# Mutating a minibinder against a Sphingobium acyl-CoA transferase

The surface this minibinder covers is a set of strands and adjoining loops, offering acidic side chains, exposed hydrophobic groups and backbone atoms available for hydrogen bonding. It belongs to an acyl-CoA transferase from Sphingobium, and the sequence here may be just one domain.

Target sequence: MSHRLQVLAAVKAVIANALPTCEIVGLTNEADRPLRISPLDTIVIRDGDPGEPAIDLSPPAYHFDHSIPVELMTLASPNVDMRERLDQRAGAIGAGIASDPFLAGLCTFIDVTALEIVDAVVPGGASQLVGQFEIIASYSTSSPLG

Starting binder, 73 residues: NNLSSEERERLEGLRRNARRDIEKFVGFIERKKDEGGVESIIEQAKEQLANEFPELDSEELDRELDRLLAEVL

Predicted starting complex, target first:
């Protein structure tokens, strides 16, 4: 398994451990996005973009700053402020990242970007909020395909 | 000195790779310096450098990291 895929799997595990009651979608054999949010809050993780590496030679080393997009989704619920729920969940992921900033030695560091909250309307007219941010994983490989 | 020229070049390449990682650690630690626990992060970074570059002298890597950190902390 490539180093890139090991990093992605470890990031997914950090998120799963931080938010064990949320449904995680992505980084699987299924390519489809949810057409509607499940009764559980949903986290979407995508492969993202390793970007152009910085390249060292002799020995070869490819240094990536890999941007991994994360989306937090929730449903409207009585007595629940959706913005506060998204903020709490982003904070839990951020705390999980901060507690293992080297991802058990897979990365030079991992970090997160700021949370952006956007409005969404799903088929059927339901209102929801989506939180978006990226996890930045800095790592190096001996191969450009990683 | 018993090292071949290829072995010397390989070690020098490893030192360049280590310097790049050190610079990344310094930038990361600088961004986190006001959050507390930075000393623990520094110790973990030193451990990771030693694990990643076992052919290099860990005391030299530690000194290089500490030197660059002194410029930003």
């Amino acid at each position: 398994m490539s180093h890139r895929l090991q990093v992605l799997a470890a990031v997914k595990a950090v998120i799963a451990n931080a938010l064990p009651t949320c449904e995680i979608v992505g980084l699987t054999n299924e390519a489809d996005r949810p057409l509607r949010i499940s009764p559980l809050d949903t986290i979407v993780i995508r492969d993202g973009d390793p970007g152009e590496p910085a390249i060292d030679l002799s020995p070869p080393a490819y240094h990536f700053d890999h941007s991994i997009p994360v989306e937090l989704m929730t449903l409207a619920s009585p007595n629940v402020d959706m913005r506060e729920r998204l903020d709490q969940r982003a904070g839990a992921i951020g705390a999980g990242i901060a507690s293992d900033p080297f991802l058990a030695g897979l990365c030079t560091f991992i970090d997160v970007t700021a949370l952006e909250i956007v409005d969404a309307v799903v088929p059927g007219g339901a209102s929801q909020l989506v939180g978006q941010f990226e996890i930045i994983a800095s790592y190096s490989t001996s191969s450009p395909l990683g | 000195n018993n090292l071949s020229s290829e072995e010397r070049e390989r070690l020098e390449g490893l030192r360049r790779n280590a310097r790049r990682d050190i610079e990344k650690f310094v930038g990361f630690i600088e961004r986190k310096k006001d959050e507390g626990g930075v000393e623990s992060i520094i110790e973990q970074a030193k451990e990771q450098l030693a694990n990643e570059f076992p052919e290099l002298d860990s005391e030299e890597l530690d000194r290089e990291l500490d030197r660059l950190l002194a410029e930003v902390l």

Every structure and outcome here comes from prediction, not measurement, so real binding may differ.

The binder's first helix runs from the target's Leu57–Pro59 loop, past target Asp56, His63 and Asp65, to target Phe109 and Asp111. Its second helix rests against target Phe102. Each step mutates the baseline, meaning the best design so far, and all mutations are in the binder.

## Step 1: p.Glu9Tyr + p.Arg20Tyr + p.Lys24Gln

These mutations are predicted to be unfavorable for binding. In the baseline's first helix, Arg20 forms a salt bridge with target Asp56 and lies against target Ala54 and His63, Lys24 pairs with target Asp65, and Glu9 only grazes target Ser58. The variant has no reliable placement. Removing positive charges that face aspartates is a plausible cause, though no mutation is tested alone.

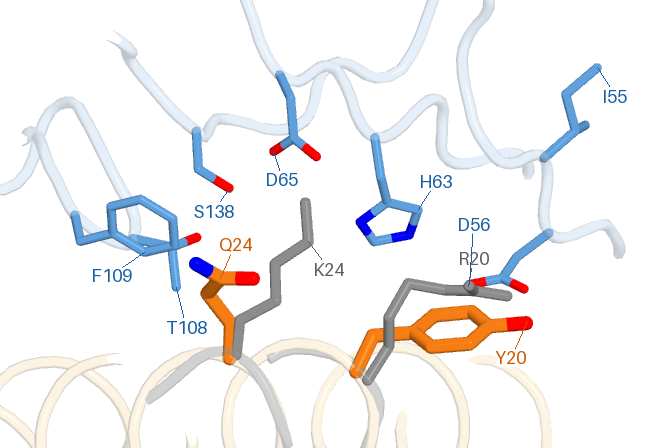
Binder p.Lys24Gln + p.Arg20Tyr overlaid on the baseline pose near target Asp56, His63 and Asp65, with old side chains gray, new ones orange and target residues blue. The close-ups each come from a single predicted structure, whose polar contacts are dashed; only those that persist from model to model count as bonds in the text.

## Step 2: p.Arg20Lys

The p.Arg20Lys variant's predicted engagement with the target fades, and its position becomes uncertain. Lysine keeps the charge, so charge alone seems insufficient. Arginine's broad, flat guanidinium group may be better at pairing with target Asp56 while also lying against target His63.

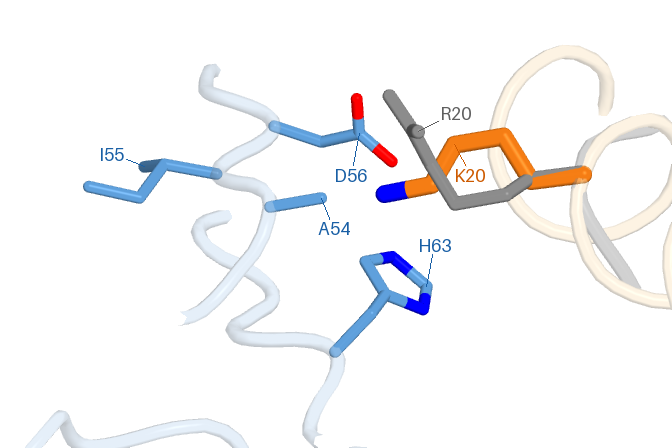
Binder p.Arg20Lys overlaid on the baseline pose beside target Ala54, Asp56 and His63.

## Step 3: p.Gln44His

With p.Gln44His, modelled binding deteriorates versus the baseline. Gln44, in the second helix, rests on target Phe102, whereas the histidine variant finds no dependable fit. A rigid ring may follow that aromatic surface less well than a flexible glutamine.

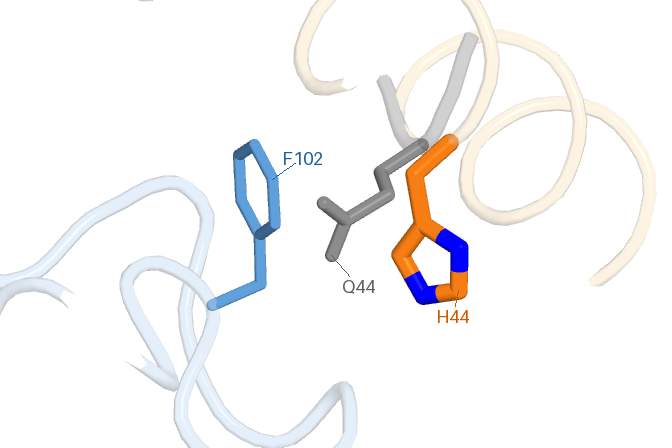
Binder p.Gln44His overlaid on the baseline pose next to target Phe102.

## Step 4: p.Ala45Gly

The expected consequence of p.Ala45Gly is strengthened binding. Alanine's methyl group sits against target Phe102, which glycine hardly reaches, but binder Gln48 gains a hydrogen bond to the backbone of target Gly105. Removing the methyl may let the second helix settle differently against this loop, outweighing glycine's usual cost to helix stability. Gly45 joins the baseline.

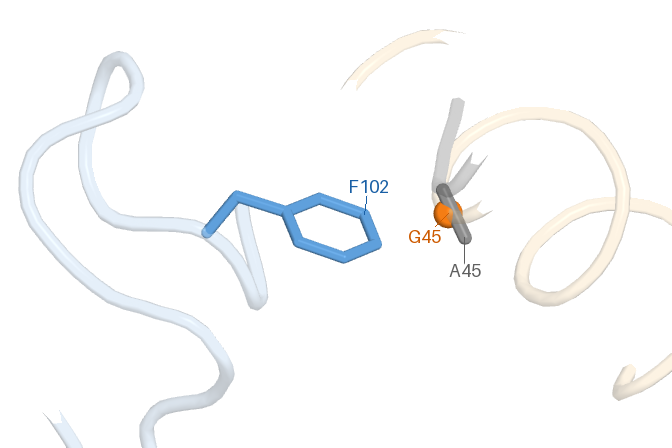
Binder p.Ala45Gly beside target Phe102.

## Step 5: p.Gln44Ala

In the prediction, p.Gln44Ala leaves the design a much weaker binder, with no settled placement. Alanine is probably too short to replace glutamine's contact with target Phe102. Since histidine also fares poorly, this position seems to need both reach and flexibility. Gln44 stays.

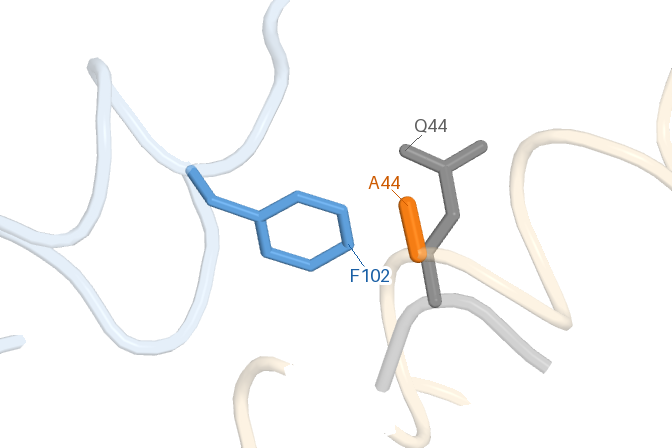
Binder p.Gln44Ala next to target Phe102.

## Step 6: p.Arg10Lys + p.Leu14Phe + p.Arg16Ser + p.Asp21Leu

This variant's computed affinity is far lower than the baseline's. Along the first helix, Arg10 skims target Ser58 and Pro59, Leu14 rests on that proline, Arg16 hydrogen-bonds to the backbone of target Leu57, and Asp21 bonds to target His63. No trustworthy complex emerges afterward. Leucine cannot replace the aspartate's hydrogen bond and serine lacks arginine's reach, but their effects cannot be separated from the others.

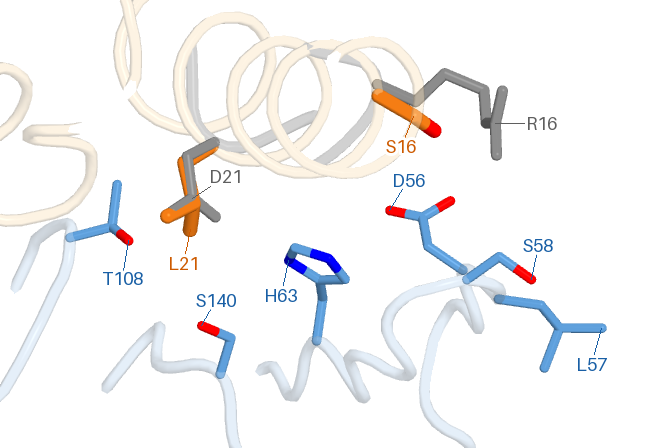
Binder p.Asp21Leu + p.Arg16Ser overlaid on the baseline pose near target Leu57 and His63.

## Step 7: p.Ser58Ala

The p.Ser58Ala mutation has essentially no predicted effect on binding. This is the binder's own Ser58, in the third helix, and neither serine nor alanine makes lasting contact with the target. The baseline keeps serine.

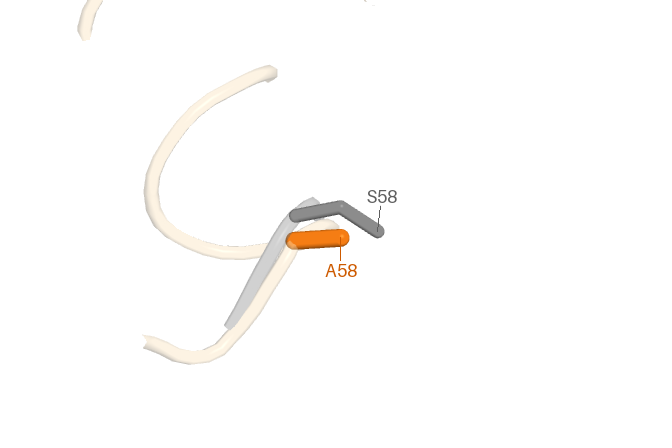
Binder p.Ser58Ala, with no target residue close enough to draw.

## Step 8: p.Arg16His

Engagement is expected to fade with p.Arg16His. Arginine's hydrogen bond to the backbone of target Leu57 gives way to one between histidine and target Asp56. The shorter, mostly neutral side chain apparently makes a poor trade, perhaps because binder Arg20 already serves that aspartate. The mutation is dropped.

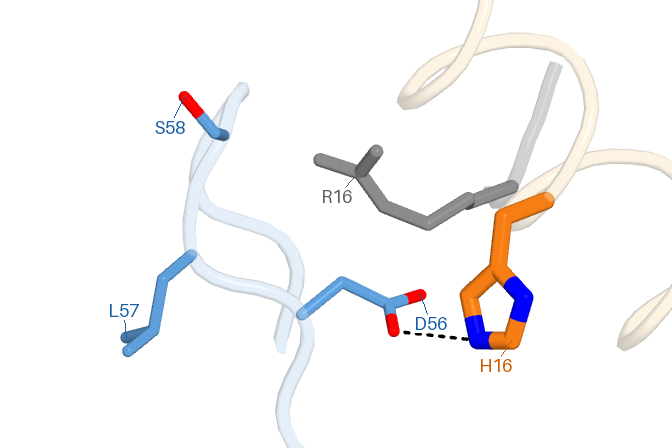
Binder p.Arg16His near target Asp56, Leu57 and Ser58.

## Step 9: p.Gly13Glu + p.Phe28Glu + p.Arg31Asn

Under these mutations, predicted binding deteriorates sharply and the binder has no clear placement. Gly13 and Arg31 make only glancing contacts in the baseline, but Phe28 nestles against target Pro101, Phe109 and Asp111. Glutamate there would put a negative charge beside hydrophobic rings and another acid, making it the likeliest, though unproven, cause.

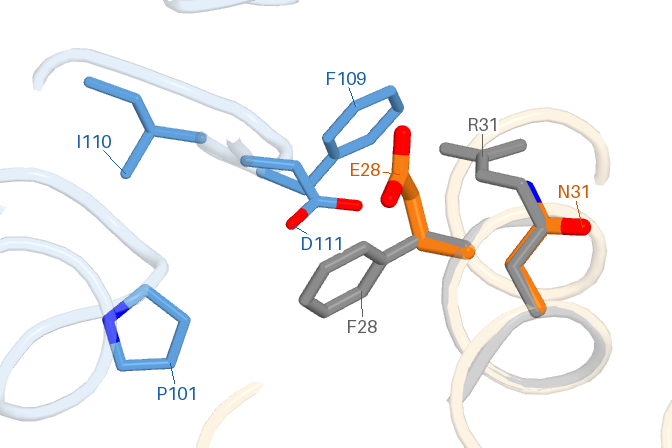
Binder p.Phe28Glu + p.Arg31Asn overlaid on the baseline pose near target Pro101, Phe109 and Asp111.

## Step 10: p.Asp21Glu + p.Lys24Ala + p.Lys32Pro

The modelled consequence of this trio is greatly weakened binding. In the baseline, Asp21 hydrogen-bonds to target His63, Lys24 reaches that histidine's backbone and pairs with target Asp65, and Lys32 pairs with target Asp111. The variant cannot be positioned reliably. It gives up both lysine charges, and proline may distort the first helix, so the result says little about glutamate at position 21.

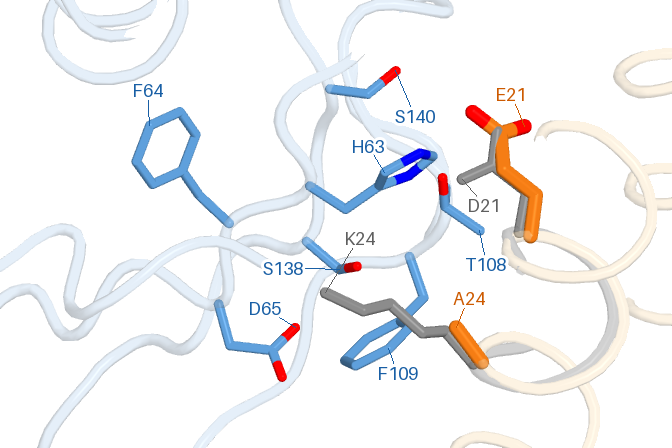
Binder p.Asp21Glu + p.Lys24Ala overlaid on the baseline pose near target His63, Asp65 and Ser140.

## Step 11: p.Arg10Tyr + p.Asn17Thr + p.Asp21Glu

Together, these mutations leave the design a much stronger predicted binder. Tyr10 lies against target Pro59, which arginine only skimmed; aromatic rings are common partners for proline. Where Asn17 simply leaned on target Asp56, Thr17 hydrogen-bonds to it and contacts target Ala61. Glu21, one carbon longer than aspartate, rests along target His63 and bonds to target Ser140. Any of these could contribute, and all are carried forward.

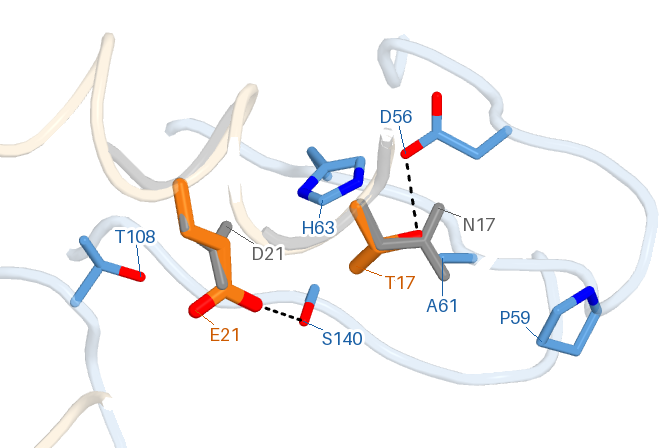
Binder p.Asn17Thr + p.Asp21Glu among target Asp56, Ala61, His63 and Ser140.

## Step 12: p.Glu47Gln + p.Gln48Asn + p.Glu52Leu + p.Leu61Ile

Computed affinity for this variant is higher than the baseline's. In the second helix, Asn48 keeps glutamine's contact with target Phe102 and adds a hydrogen bond to the backbone of target Cys107. Position 52 shifts from brushing target Ser140 to brushing target Gly105 and Thr108, while positions 47 and 61 remain off the interface.

Elsewhere, binder Glu21 gains hydrogen bonds to target His63 and Thr108. Binder Arg16 loses its backbone bond, and binder Thr17 and Ile41 ease away from target Ala61 and Pro101, respectively. The new polar contacts may outweigh these losses, and the whole set enters the baseline.

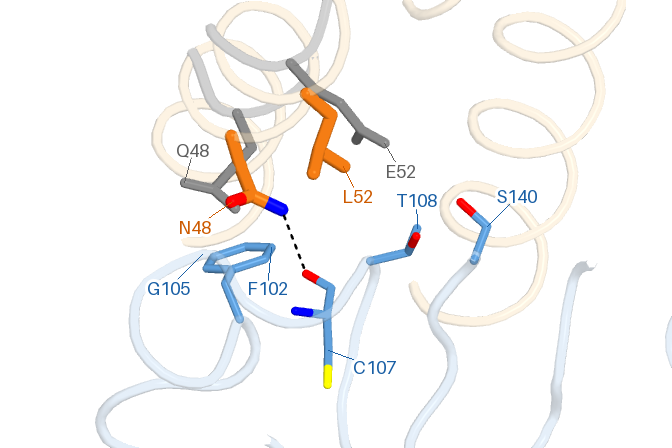
Binder p.Gln48Asn + p.Glu52Leu near target Phe102, Gly105, Cys107 and Thr108.

## Step 13: p.Gly13Arg + p.Leu14Gly + p.Arg20Lys + p.Arg31Leu

This combination is predicted to be highly unfavorable. Arg13 does gain contacts with target Ser58 and Pro59, and Lys20 keeps the salt bridge to target Asp56 while bonding to the backbone of target Ile55. However, Gly14 and Leu31 lose touch with the target, binder Tyr10 leaves target Pro59, and binder Glu21 releases target Ser140. New contacts apparently cannot make up for disturbing the established ones.

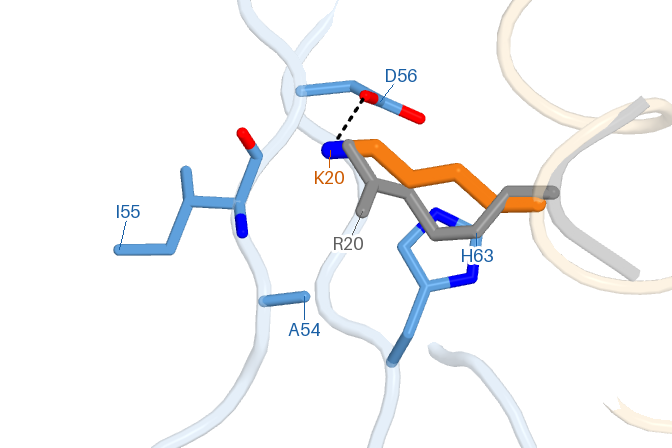
Binder p.Arg20Lys beside target Ile55, Asp56 and His63.

## Step 14: p.Glu9Lys + p.Arg16Gln + p.Phe28Tyr + p.Arg31Ser

This variant's modelled engagement remains about steady. Tyr28 keeps phenylalanine's contacts with target Pro101, Phe109 and Asp111, suggesting that either ring serves. The other positions offer only marginal contacts to lose, including Arg16, whose backbone bond is already gone. The baseline is unchanged.

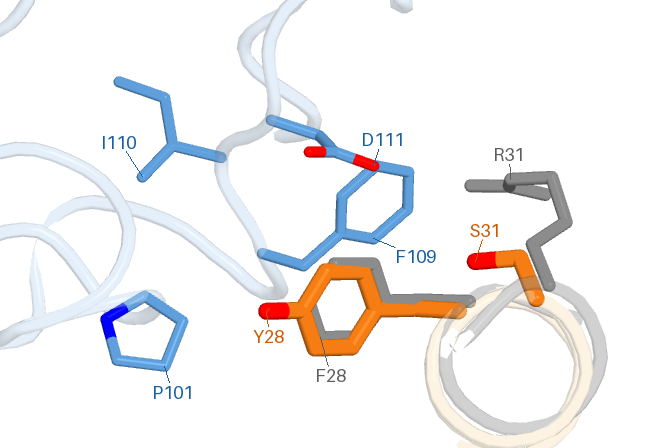
Binder p.Phe28Tyr + p.Arg31Ser near target Pro101, Phe109 and Asp111.

## Step 15: p.Glu35Gln

With p.Glu35Gln, predicted binding holds roughly level with the baseline. Neither side chain at this first-helix position maintains contact with the target, which probably explains why removing the charge matters so little. Glu35 stays.

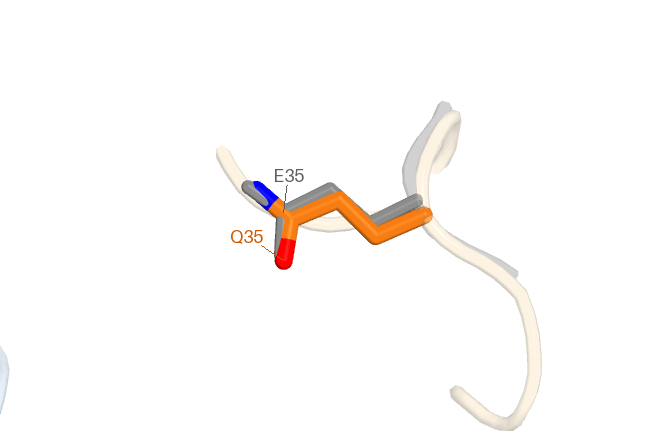
Binder p.Glu35Gln, with no target residue near enough to show.

## Step 16: p.Gly13Asn + p.Leu14Tyr + p.Lys24His + p.Ile41Ala

The expected consequence of these mutations is severely weakened binding, with no credible placement. Histidine is a poor substitute for Lys24 in the salt bridge to target Asp65, and tyrosine may crowd target Pro59 where Leu14 fits. Gly13 and Ile41 make only light contacts beforehand. Which change matters most is unresolved.

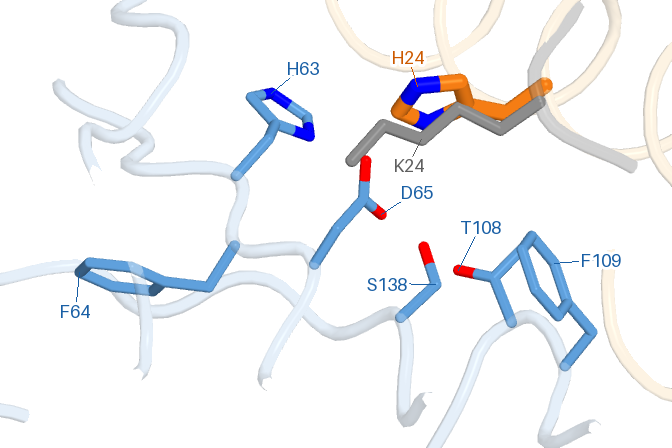
Binder p.Lys24His overlaid on the baseline pose near target His63 and Asp65.

## Step 17: p.Tyr10Arg + p.Thr17Gln + p.Glu21Asp + p.Asn48Gln

These mutations leave the design a far weaker binder in the model. Arg10 still contacts target Pro59, and Gln48 bonds to the backbone of target Gly105 as well as Cys107. Gln17, however, swaps threonine's hydrogen bond with target Asp56 for one to the Pro59 backbone. Asp21 merely rests on target Thr108, losing glutamate's bonds to target His63, Thr108 and Ser140. Loss of that network is a plausible explanation, although it is not isolated.

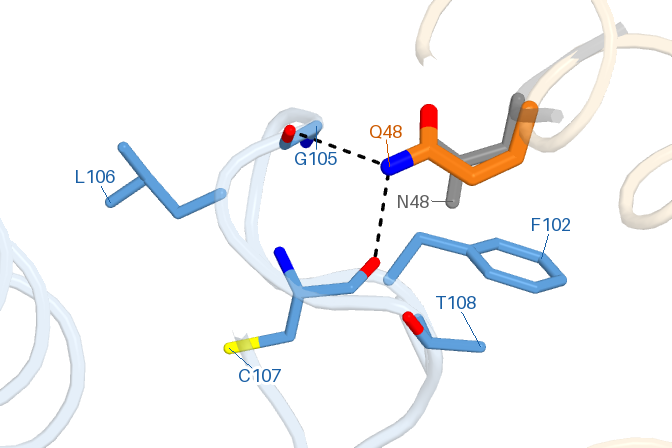
Binder p.Asn48Gln near target Phe102, Gly105 and Cys107.

## Step 18: p.Arg16Phe + p.Arg20Gln + p.Arg31Glu + p.Asn48Glu

Predicted affinity for this variant is far lower, and its placement is unreliable. Arg16 and Arg31 are peripheral, but Gln20 cannot form arginine's salt bridge with target Asp56. Glu48 replaces asparagine's neutral amide with a charge beside target Phe102 and the Cys107 backbone. The set also makes the binder more negative against an acidic surface, which may compound the damage.

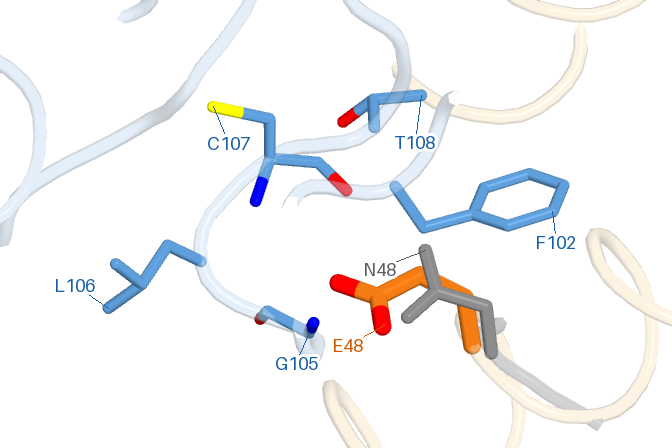
Binder p.Asn48Glu overlaid on the baseline pose near target Phe102, Gly105 and Cys107.

## The resulting design and the target's preferences

The best design is the baseline from step 12, carrying p.Arg10Tyr + p.Asn17Thr + p.Asp21Glu + p.Ala45Gly + p.Glu47Gln + p.Gln48Asn + p.Glu52Leu + p.Leu61Ile. It is predicted to bind far better than the starting design, with a confidently modelled interface.

Final binder: NNLSSEEREYLEGLRRTARREIEKFVGFIERKKDEGGVESIIEQGKQNLANLFPELDSEEIDRELDRLLAEVL

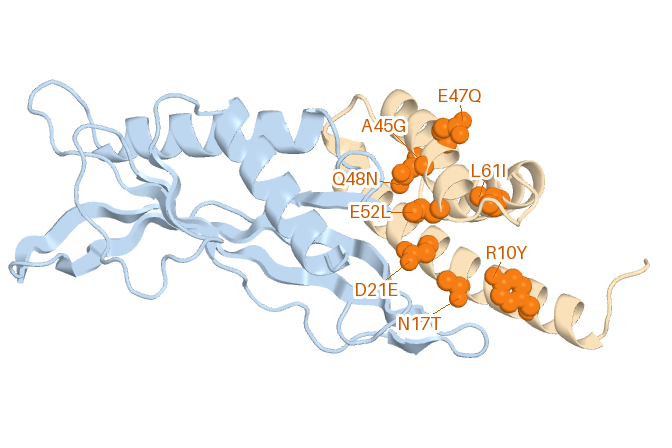
The final complex, with the target pale blue, the binder pale orange and side chains that differ from the start shown as orange spheres.

The predictions favor a first helix that meets each target aspartate with a positive charge: Arg20 for Asp56, Lys24 for Asp65 and Lys32 for Asp111. Among these, the binder's Thr17 supplies a hydroxyl to target Asp56, and its Glu21 has the reach to link target His63, Thr108 and Ser140. Nonpolar contacts flank this polar center, with binder Tyr10 and Leu14 on target Pro59 and an aromatic ring at binder position 28 against target Pro101 and Phe109.

Around target Phe102, the favored arrangement is binder Phe25, a flexible Gln44, a minimal Gly45 and Asn48, whose amide also reaches the target's Cys107 backbone. Single mutations support Arg20, Gln44 and Gly45 most directly; the other preferences rest on contacts and combined changes.

The predictions argue against replacing binder Arg20, even with lysine, and against shortening or stiffening Gln44. More tentatively, they disfavor removing the paired lysines, resizing Leu14, placing acids at binder positions 28 or 48, or putting proline in the first helix.